The target is the HTH-type transcriptional repressor NsrR from Deinococcus.

Target sequence: MQVTRFTDLSLRLLMHLMQTPDHSRATVQEVADRFNVPYNHLNKVAHALSKMGIIQGSKGKNGGIRLVKAPSEVRLGDLVRLTEPQADIIDCNIGPCPLRGNCKLKCVLVDAREAFYAKLNEYTLADVAATPFIQLEAQ

Starting nanobody, numbered sequentially along the chain: EVQLQASGGGLVQAGGSLRLSCAASRSIFGTIAMGWYRQAPGKQRELVASIGWTGTTEYPDSVKGRFAISRDNAENTVYLQMNSLKPEDTAVYYCNTEYPYEGDFWGQGTQVTVSS

Predicted structure:
């Protein structure tokens, strides 16, 4: 099981911003260069996080993005759930299902997914930000 | 796949108040943001209010201090409280949601008419 690239980049961007002092800003281009990812992919992530109210952007010569939501107020499971696809874990509507309404497999898989998010919600962004970044070479 | 039902519009005198509602056909907790837009005849649709996942709100200067957006995740509903209404607030008001992978969904709109 693997989180989507959108979730991965969201978490990486936020962890980078948590290592940045509150008075400093990072540009989307600087962060894209550091993670060796396309600017357009990271810009979509930054735009979404800004609309969510987690980061704030400013324009201009000293512009950039900064974290504006306290990391201790962001539950990891809530964030990952928001940035992951909202589709059912099994699509029972693709075709006829003789077990519809009594499908134990779907119930078990839904319970497992909810347990995954519940476990992540034992942590905040602040709890996972303790590891300092090492300097990475471009790949 | 998301249906948005906007309601609460009508005719009101200047200085009056209205509260718009937008009910979503599925959970709004998973939205990036929800918003209200308006379009007057012959003008482009413009943002009136937005509320992000964290509850952070944004307003253009033309309505700041007069309008308030809020959301009720349990009822899957977003609201726009409009106070101190002016004739220039006359427009069709549209609600909107944005989901990470599905893009934007729009309600059909509700007419707000402010008489002088």
């Amino acid at each position: 099981m693997q989180v989507t690239r959108f979730t991965d980049l969201s978490l990486r961007l936020l962890m980078h911003l948590m290592q940045t002092p509150d008075h400093s800003r990072a540009t989307v281009q600087e962060v894209a260069d550091r993670f060796n990812v396309p600017y357009n992919h990271l810009n979509k992530v930054a735009h979404a996080l800004s609309k969510m109210g987690i980061i704030q952007g400013s324009k201009g010569k000293n512009g950039g993005i900064r974290l504006v939501k306290a990391p201790s107020e962001v539950r990891l499971g809530d964030l990952v759930r928001l940035t992951e696809p909202q589709a059912d874990i099994i699509d029972c509507n693709i075709g006829p299902c003789p077990l519809r309404g009594n499908c134990k497999l779907k119930c078990v898989l839904v319970d497992a997914r909810e347990a995954f998010y519940a476990k992540l919600n034992e942590y905040t962004l602040a709890d996972v930000a303790a590891t300092p970044f090492i300097q990475l070479e471009a790949q | 796949e998301v249906q948005l039902q906007a309601s609460g519009g009508g005719l009101v005198q200047a200085g009056g108040s209205l509260r718009l509602s937008c009910a979503a056909s599925r959970s709004i907790f998973g939205t990036i943001a929800m918003g209200w837009y308006r379009q007057a005849p012959g003008k482009q649709r413009e943002l009136v209010a937005s509320i992000g996942w964290t509850g952070t709100t944004e307003y253009p200067d033309s309505v700041k201090g007069r309008f308030a957006i809020s959301r009720d995740n349990a009822e899957n509903t977003v609201y726009l409280q409009m106070n101190s209404l002016k004739p220039e607030d006359t427009a069709v008001y549209y609600c909107n949601t944005e989901y990470p992978y599905e893009g934007d969904f729009w309600g059909q709109g509700t007419q707000v008419t402010v008489s002088s």

Every structure and binding effect described here was computed rather than measured.

## Variant 1: I32V

Ile32, in the binder's CDR1, lay against the target's helical residues Ala48, Lys51 and Met52. Placed in the starting design, I32V shifted predicted binding very unfavorably. The variant could not be positioned reliably on the target. Valine is only one carbon shorter, so this patch may need the full reach of isoleucine.

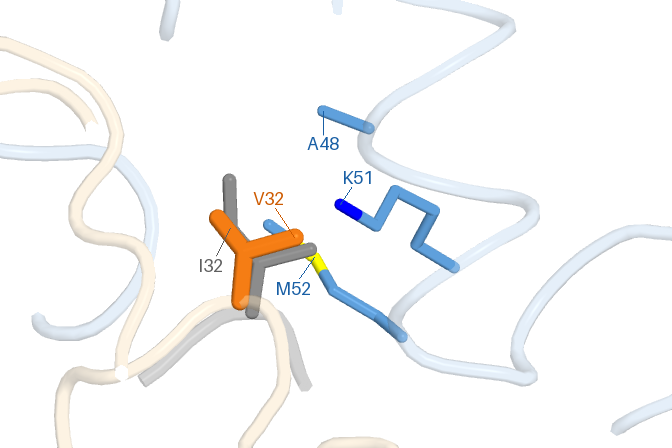
I32V beside target Ala48, Lys51 and Met52, with the old side chain gray, the new one orange and target residues blue. Dashes in these pictures mark polar contacts in a single prediction; the text follows the consensus of the predictions, so the two can differ.

## Variant 2: G52M

The binder's Gly52, in CDR2, only grazed target Lys51 and Met52. The G52M variant's predicted engagement faded sharply, and no dependable binding geometry emerged. A long side chain probably does not fit where the two backbones come so close.

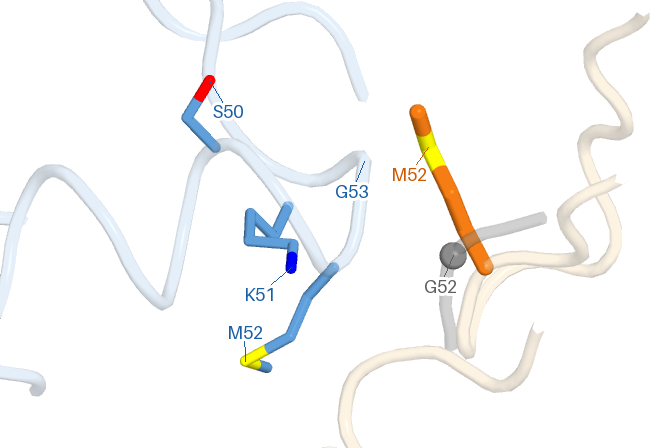
G52M with target Ser50, Lys51, Met52 and Gly53.

## Variant 3: Y101L

Tyr101, in the binder's CDR3, rested on target Thr4, Glu84 and Pro85, and hydrogen-bonded to Thr4 and the Thr83 backbone. Introducing Y101L greatly decreased predicted affinity. The complex was too uncertain to read contacts from, but leucine lacks both the flat ring and the hydroxyl that seem to suit this partly polar surface.

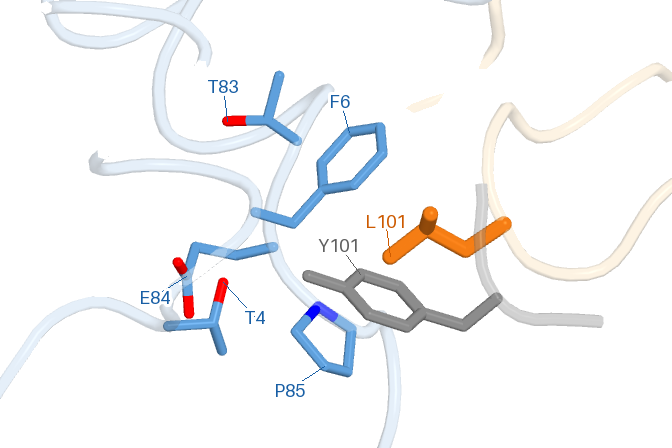
Y101L with target Thr4, Phe6, Thr83, Glu84 and Pro85.

## Variant 4: G30L

Gly30, in the binder's CDR1, made only glancing contact with target Leu82 and Gln86. G30L shifted predicted binding favorably, and this design became the template for the next swaps.

The leucine settled against target Arg81 and Leu82, and its backbone hydrogen-bonded to Gln86, while binder Ala33 lost contact with target Lys51. The gain likely came from covering nonpolar helix surface that glycine had left open, including the aliphatic stem of the arginine.

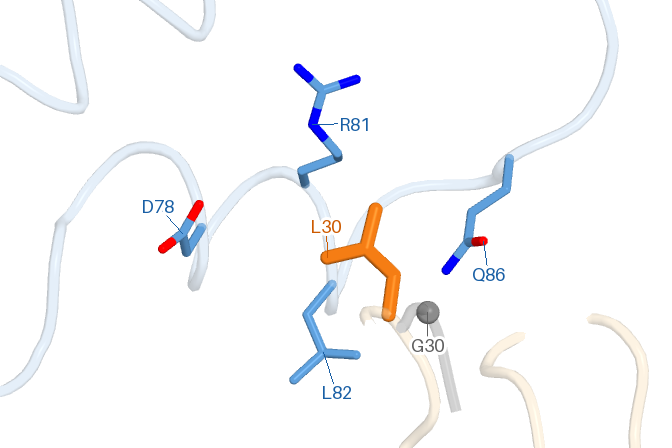
G30L with target Asp78, Arg81, Leu82 and Gln86.

## Variant 5: Y101K

In the new template, binder Tyr101 hydrogen-bonded to target Thr4 and lay against Thr4, Phe6, Glu84 and Pro85. The Y101K variant's modelled engagement fell steeply. Lysine merely brushed Thr4 and Phe6 and formed no salt bridge with Glu84. A flexible, charged chain is apparently a poor substitute for a broad ring here.

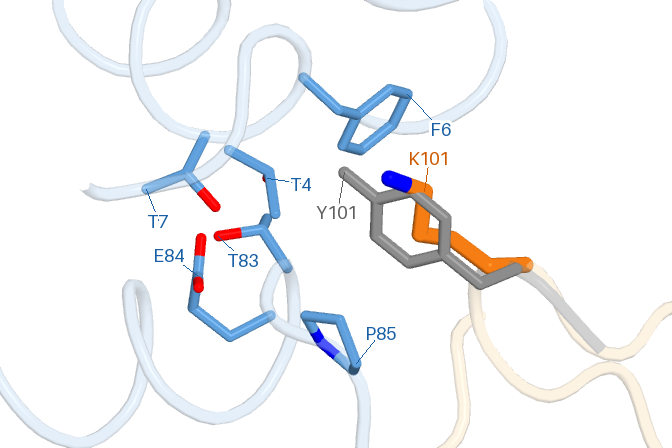
Y101K with target Thr4, Phe6, Thr7, Thr83, Glu84 and Pro85.

## Variant 6: W53Y

The binder's Trp53, in CDR2, spanned target Met52, Ile54, Val74, Asp78 and Leu82, with a main-chain hydrogen bond to Met52. Introducing W53Y lowered predicted affinity.

Tyrosine kept the main-chain bond and the contacts with Met52 and Leu82, and it added a hydrogen bond to Asp78, but it no longer reached Ile54 or Val74. The new polar bond presumably could not repay the lost coverage of this largely hydrophobic site.

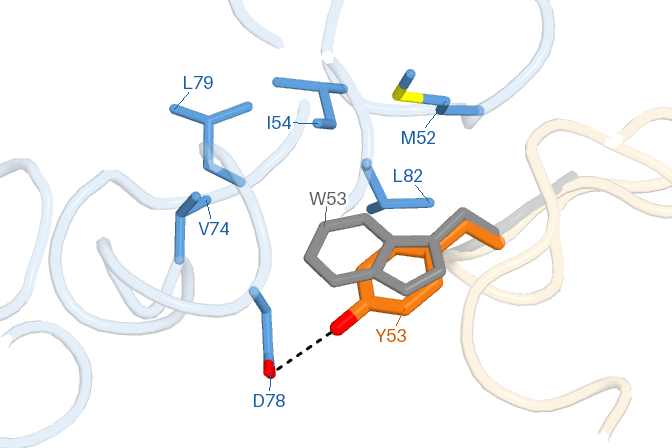
W53Y with target Met52, Ile54, Val74, Asp78, Leu79 and Leu82.

## Variant 7: F29H

Phe29, in the binder's CDR1, leaned on target Asp78. F29H left predicted binding about where it was, and the template kept phenylalanine. Histidine only skimmed target Leu82, and binder Leu30 lost its own contact with that residue. The phenyl ring's contact with an acidic side chain was probably worth little.

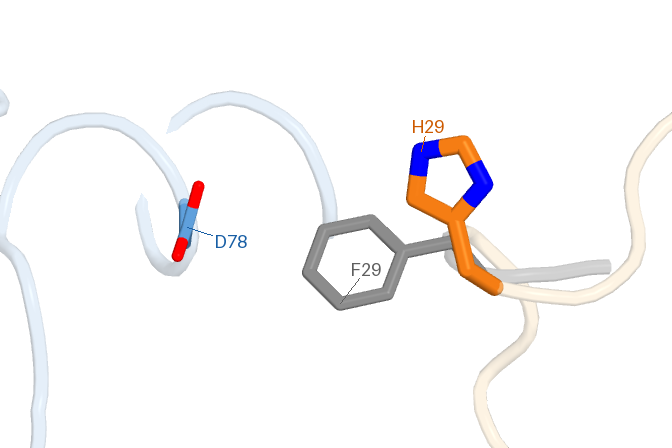
F29H with target Asp78.

## Variant 8: P100L

The binder's Pro100, in CDR3, sat at the fringe of target Leu82, Thr83, Glu84 and Gln86. The P100L variant's predicted engagement intensified, so Leu100 joined Leu30 in the template.

Leucine reached target Phe6 and Thr83. Next door, binder Tyr101 gained packing against Thr83 and gave up its packing against Thr4, although it remained hydrogen-bonded there. An aliphatic side chain meeting the Phe6 ring is a plausible source of the gain, and removing proline may also have let the loop adjust.

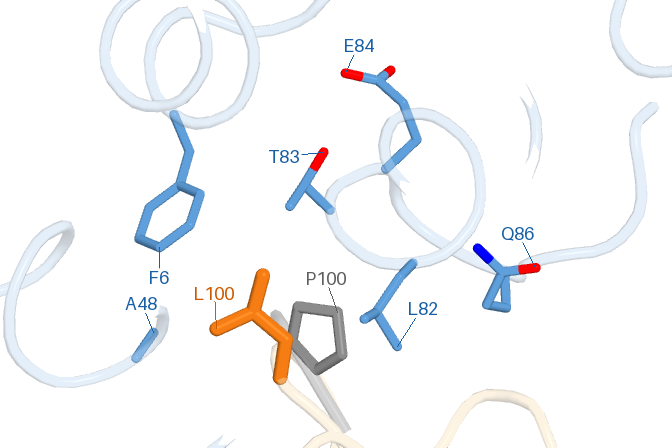
P100L with target Phe6, Ala48, Leu82, Thr83, Glu84 and Gln86.

## Variant 9: T54V

Thr54, in the binder's CDR2, touched target Gly53, Ile54 and Lys69. Besides a main-chain bond to target Met52, it made hydrogen bonds to the backbone of Met52 and Gly53. Introducing T54V decreased predicted affinity.

Valine kept the main-chain bond and still met Gly53 and Lys69, but the other hydrogen bonds and the Ile54 contact disappeared. Since the two side chains have nearly the same shape, the missing hydroxyl is the likely cause. Elsewhere, binder Trp53 lost target Ile54 and Val74, binder Phe29 moved from target Asp78 to Gln86 and Ala87, and binder Leu30 picked up Asp78.

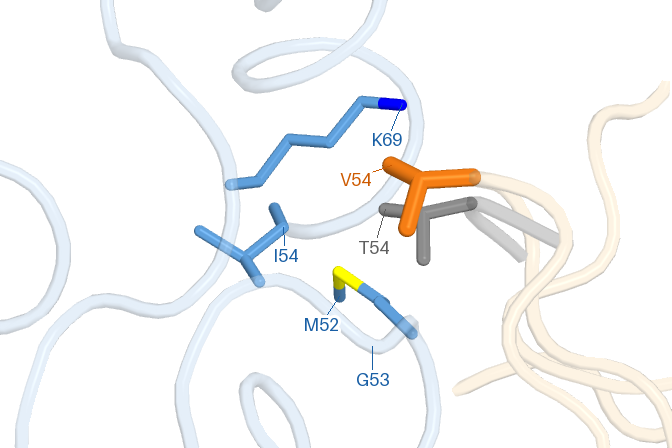
T54V with target Met52, Gly53, Ile54 and Lys69.

## Variant 10: T31S

The binder's Thr31, in CDR1, just brushed target Leu82. With T31S, computed binding stayed essentially level, and the swap was not retained. Serine was equally peripheral.

Binder Phe29, Leu30 and Trp53 rearranged their contacts just as they had with T54V, this time without a penalty. That strengthens the case that T54V suffered from losing its hydroxyl.

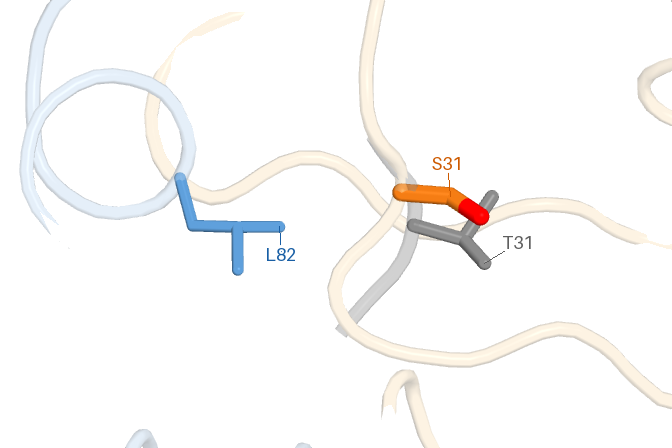
T31S with target Leu82.

## Variant 11: L30W

The template's Leu30 lay against target Arg81, Leu82 and Gln86. The L30W variant's predicted engagement held steady, so leucine stayed.

Tryptophan covered Arg81 and Leu82 and traded Gln86 for Asp78. Meanwhile, binder Trp53 lost target Val74, and binder Tyr101 lost its hydrogen bond to target Thr4. The position seems to have room for a large hydrophobic group, with no net reward for exceeding leucine.

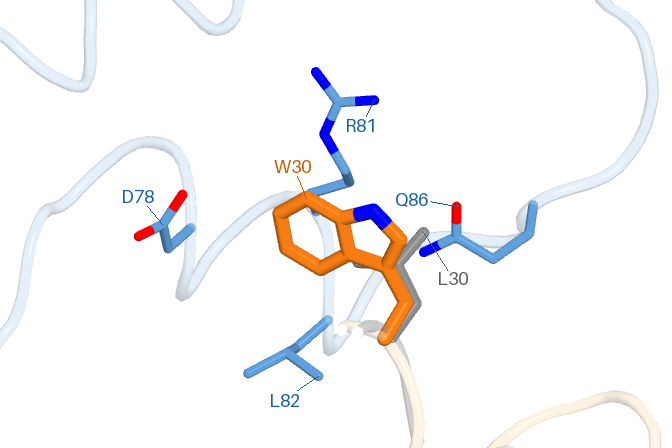
L30W with target Asp78, Arg81, Leu82 and Gln86.

## Variant 12: E98D

Glu98, in the binder's CDR3, ran alongside target Lys51 and formed a salt bridge with it. Introducing E98D left predicted affinity about the same, and the template kept glutamate.

The shorter aspartate preserved the salt bridge without the packing, while binder Ile32 and Ala33 regained contact with target Ala48 and Lys51, respectively. Charge may matter more than length here, although no uncharged residue was tried.

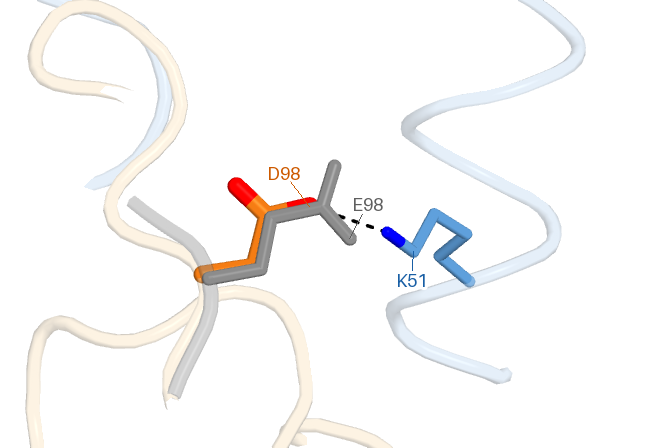
E98D with target Lys51.

## Variant 13: G52A

The template's Gly52 still had only a light touch on target Lys51 and Met52. G52A produced no clear shift in predicted binding and was not carried forward.

The added methyl rested on target Met52, and binder Tyr101 again lost its bond to target Thr4. Taken with G52M, this suggests room for a small side chain but not a long one.

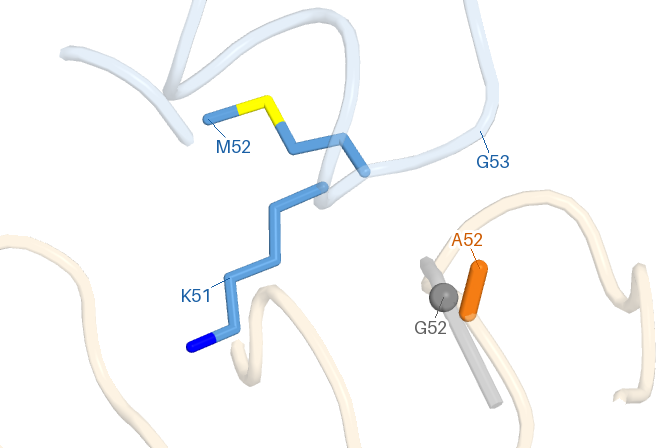
G52A with target Lys51, Met52 and Gly53.

## Variant 14: I32F

By this stage, binder Ile32 sat between target Met52 and Leu82. The I32F variant's predicted engagement dropped drastically.

Phenylalanine touched Lys51 and Met52 but lost Leu82. With both the smaller valine and the larger ring faring so badly, the site appears to select for isoleucine's particular size and shape rather than hydrophobicity alone.

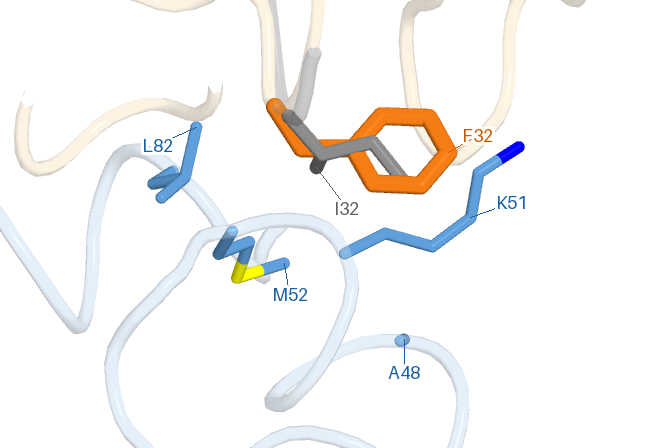
I32F with target Ala48, Lys51, Met52 and Leu82.

## Variant 15: Y101D

Binder Tyr101 now lay across target Thr83, Glu84 and Pro85, with hydrogen bonds to Thr4 and the Thr83 backbone. Introducing Y101D reduced predicted affinity.

Aspartate retained only the Pro85 contact, and its charge may be unwelcome near Glu84. Leucine, lysine and aspartate all lack the aromatic ring, whose breadth is probably important. The Thr4 bond alone is an unlikely explanation, since L30W and G52A lost it without a net cost.

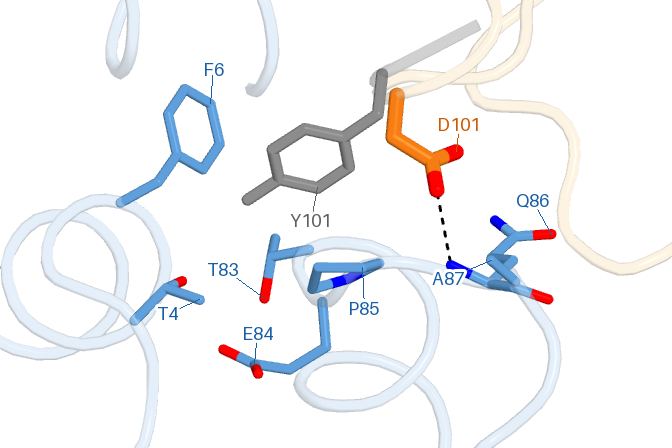
Y101D with target Thr4, Phe6, Thr83, Glu84, Pro85, Gln86 and Ala87.

## Variant 16: T56S

Thr56, in the binder's CDR2, was only marginally in contact with target Gly53. T56S left modelled binding roughly unchanged, and threonine stayed. Serine skimmed target Met52 and Gly53, as might be expected of a small polar residue at the rim of the interface.

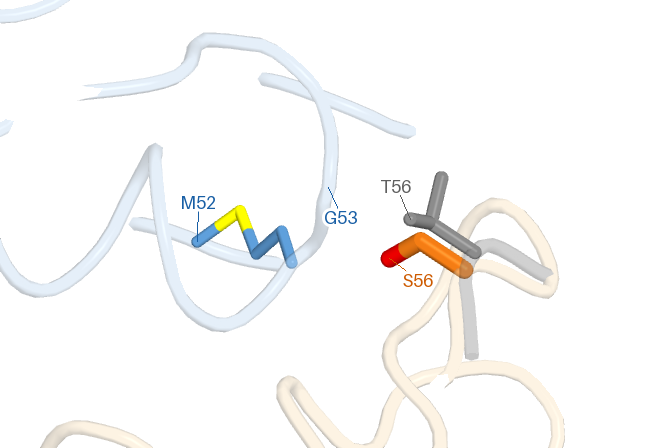
T56S with target Met52 and Gly53.

## The resulting design

The best design was G30L/P100L. Its predicted binding was far better than that of the starting nanobody, and its interface was modelled with moderate confidence.

Final sequence: EVQLQASGGGLVQAGGSLRLSCAASRSIFLTIAMGWYRQAPGKQRELVASIGWTGTTEYPDSVKGRFAISRDNAENTVYLQMNSLKPEDTAVYYCNTEYLYEGDFWGQGTQVTVSS

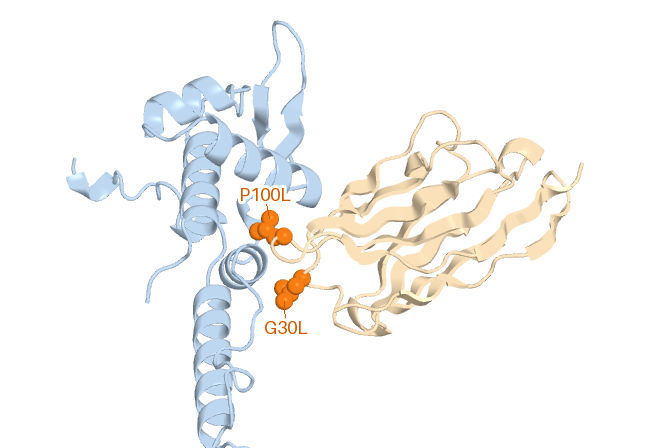
The whole final complex, with the target pale blue, the binder pale orange and the side chains that differ from the start as orange spheres.

## What the predictions favor against NsrR

The predictions favor a binder that covers the hydrophobic surface around target Met52 and Leu82 with well-fitted side chains: isoleucine at binder position 32 and tryptophan at 53. Alongside these, they favor threonine at 54, whose hydroxyl can bond to the target backbone at Met52 and Gly53, and tyrosine at 101, lying across target Thr83 to Pro85. Either acidic residue at 98 can pair with target Lys51.

Both predicted gains came from placing leucine where glycine or proline had made little contact: at binder position 30, against target Arg81 and Leu82, and at 100, against Phe6 and Thr83. Tryptophan served about as well at 30, and the conservative swaps at binder positions 29, 31 and 56 made little difference.

The predictions argue against resizing binder Ile32, shrinking Trp53, removing the Thr54 hydroxyl or replacing Tyr101 with an aliphatic or charged residue. They also favor keeping binder position 52 small, as glycine or alanine.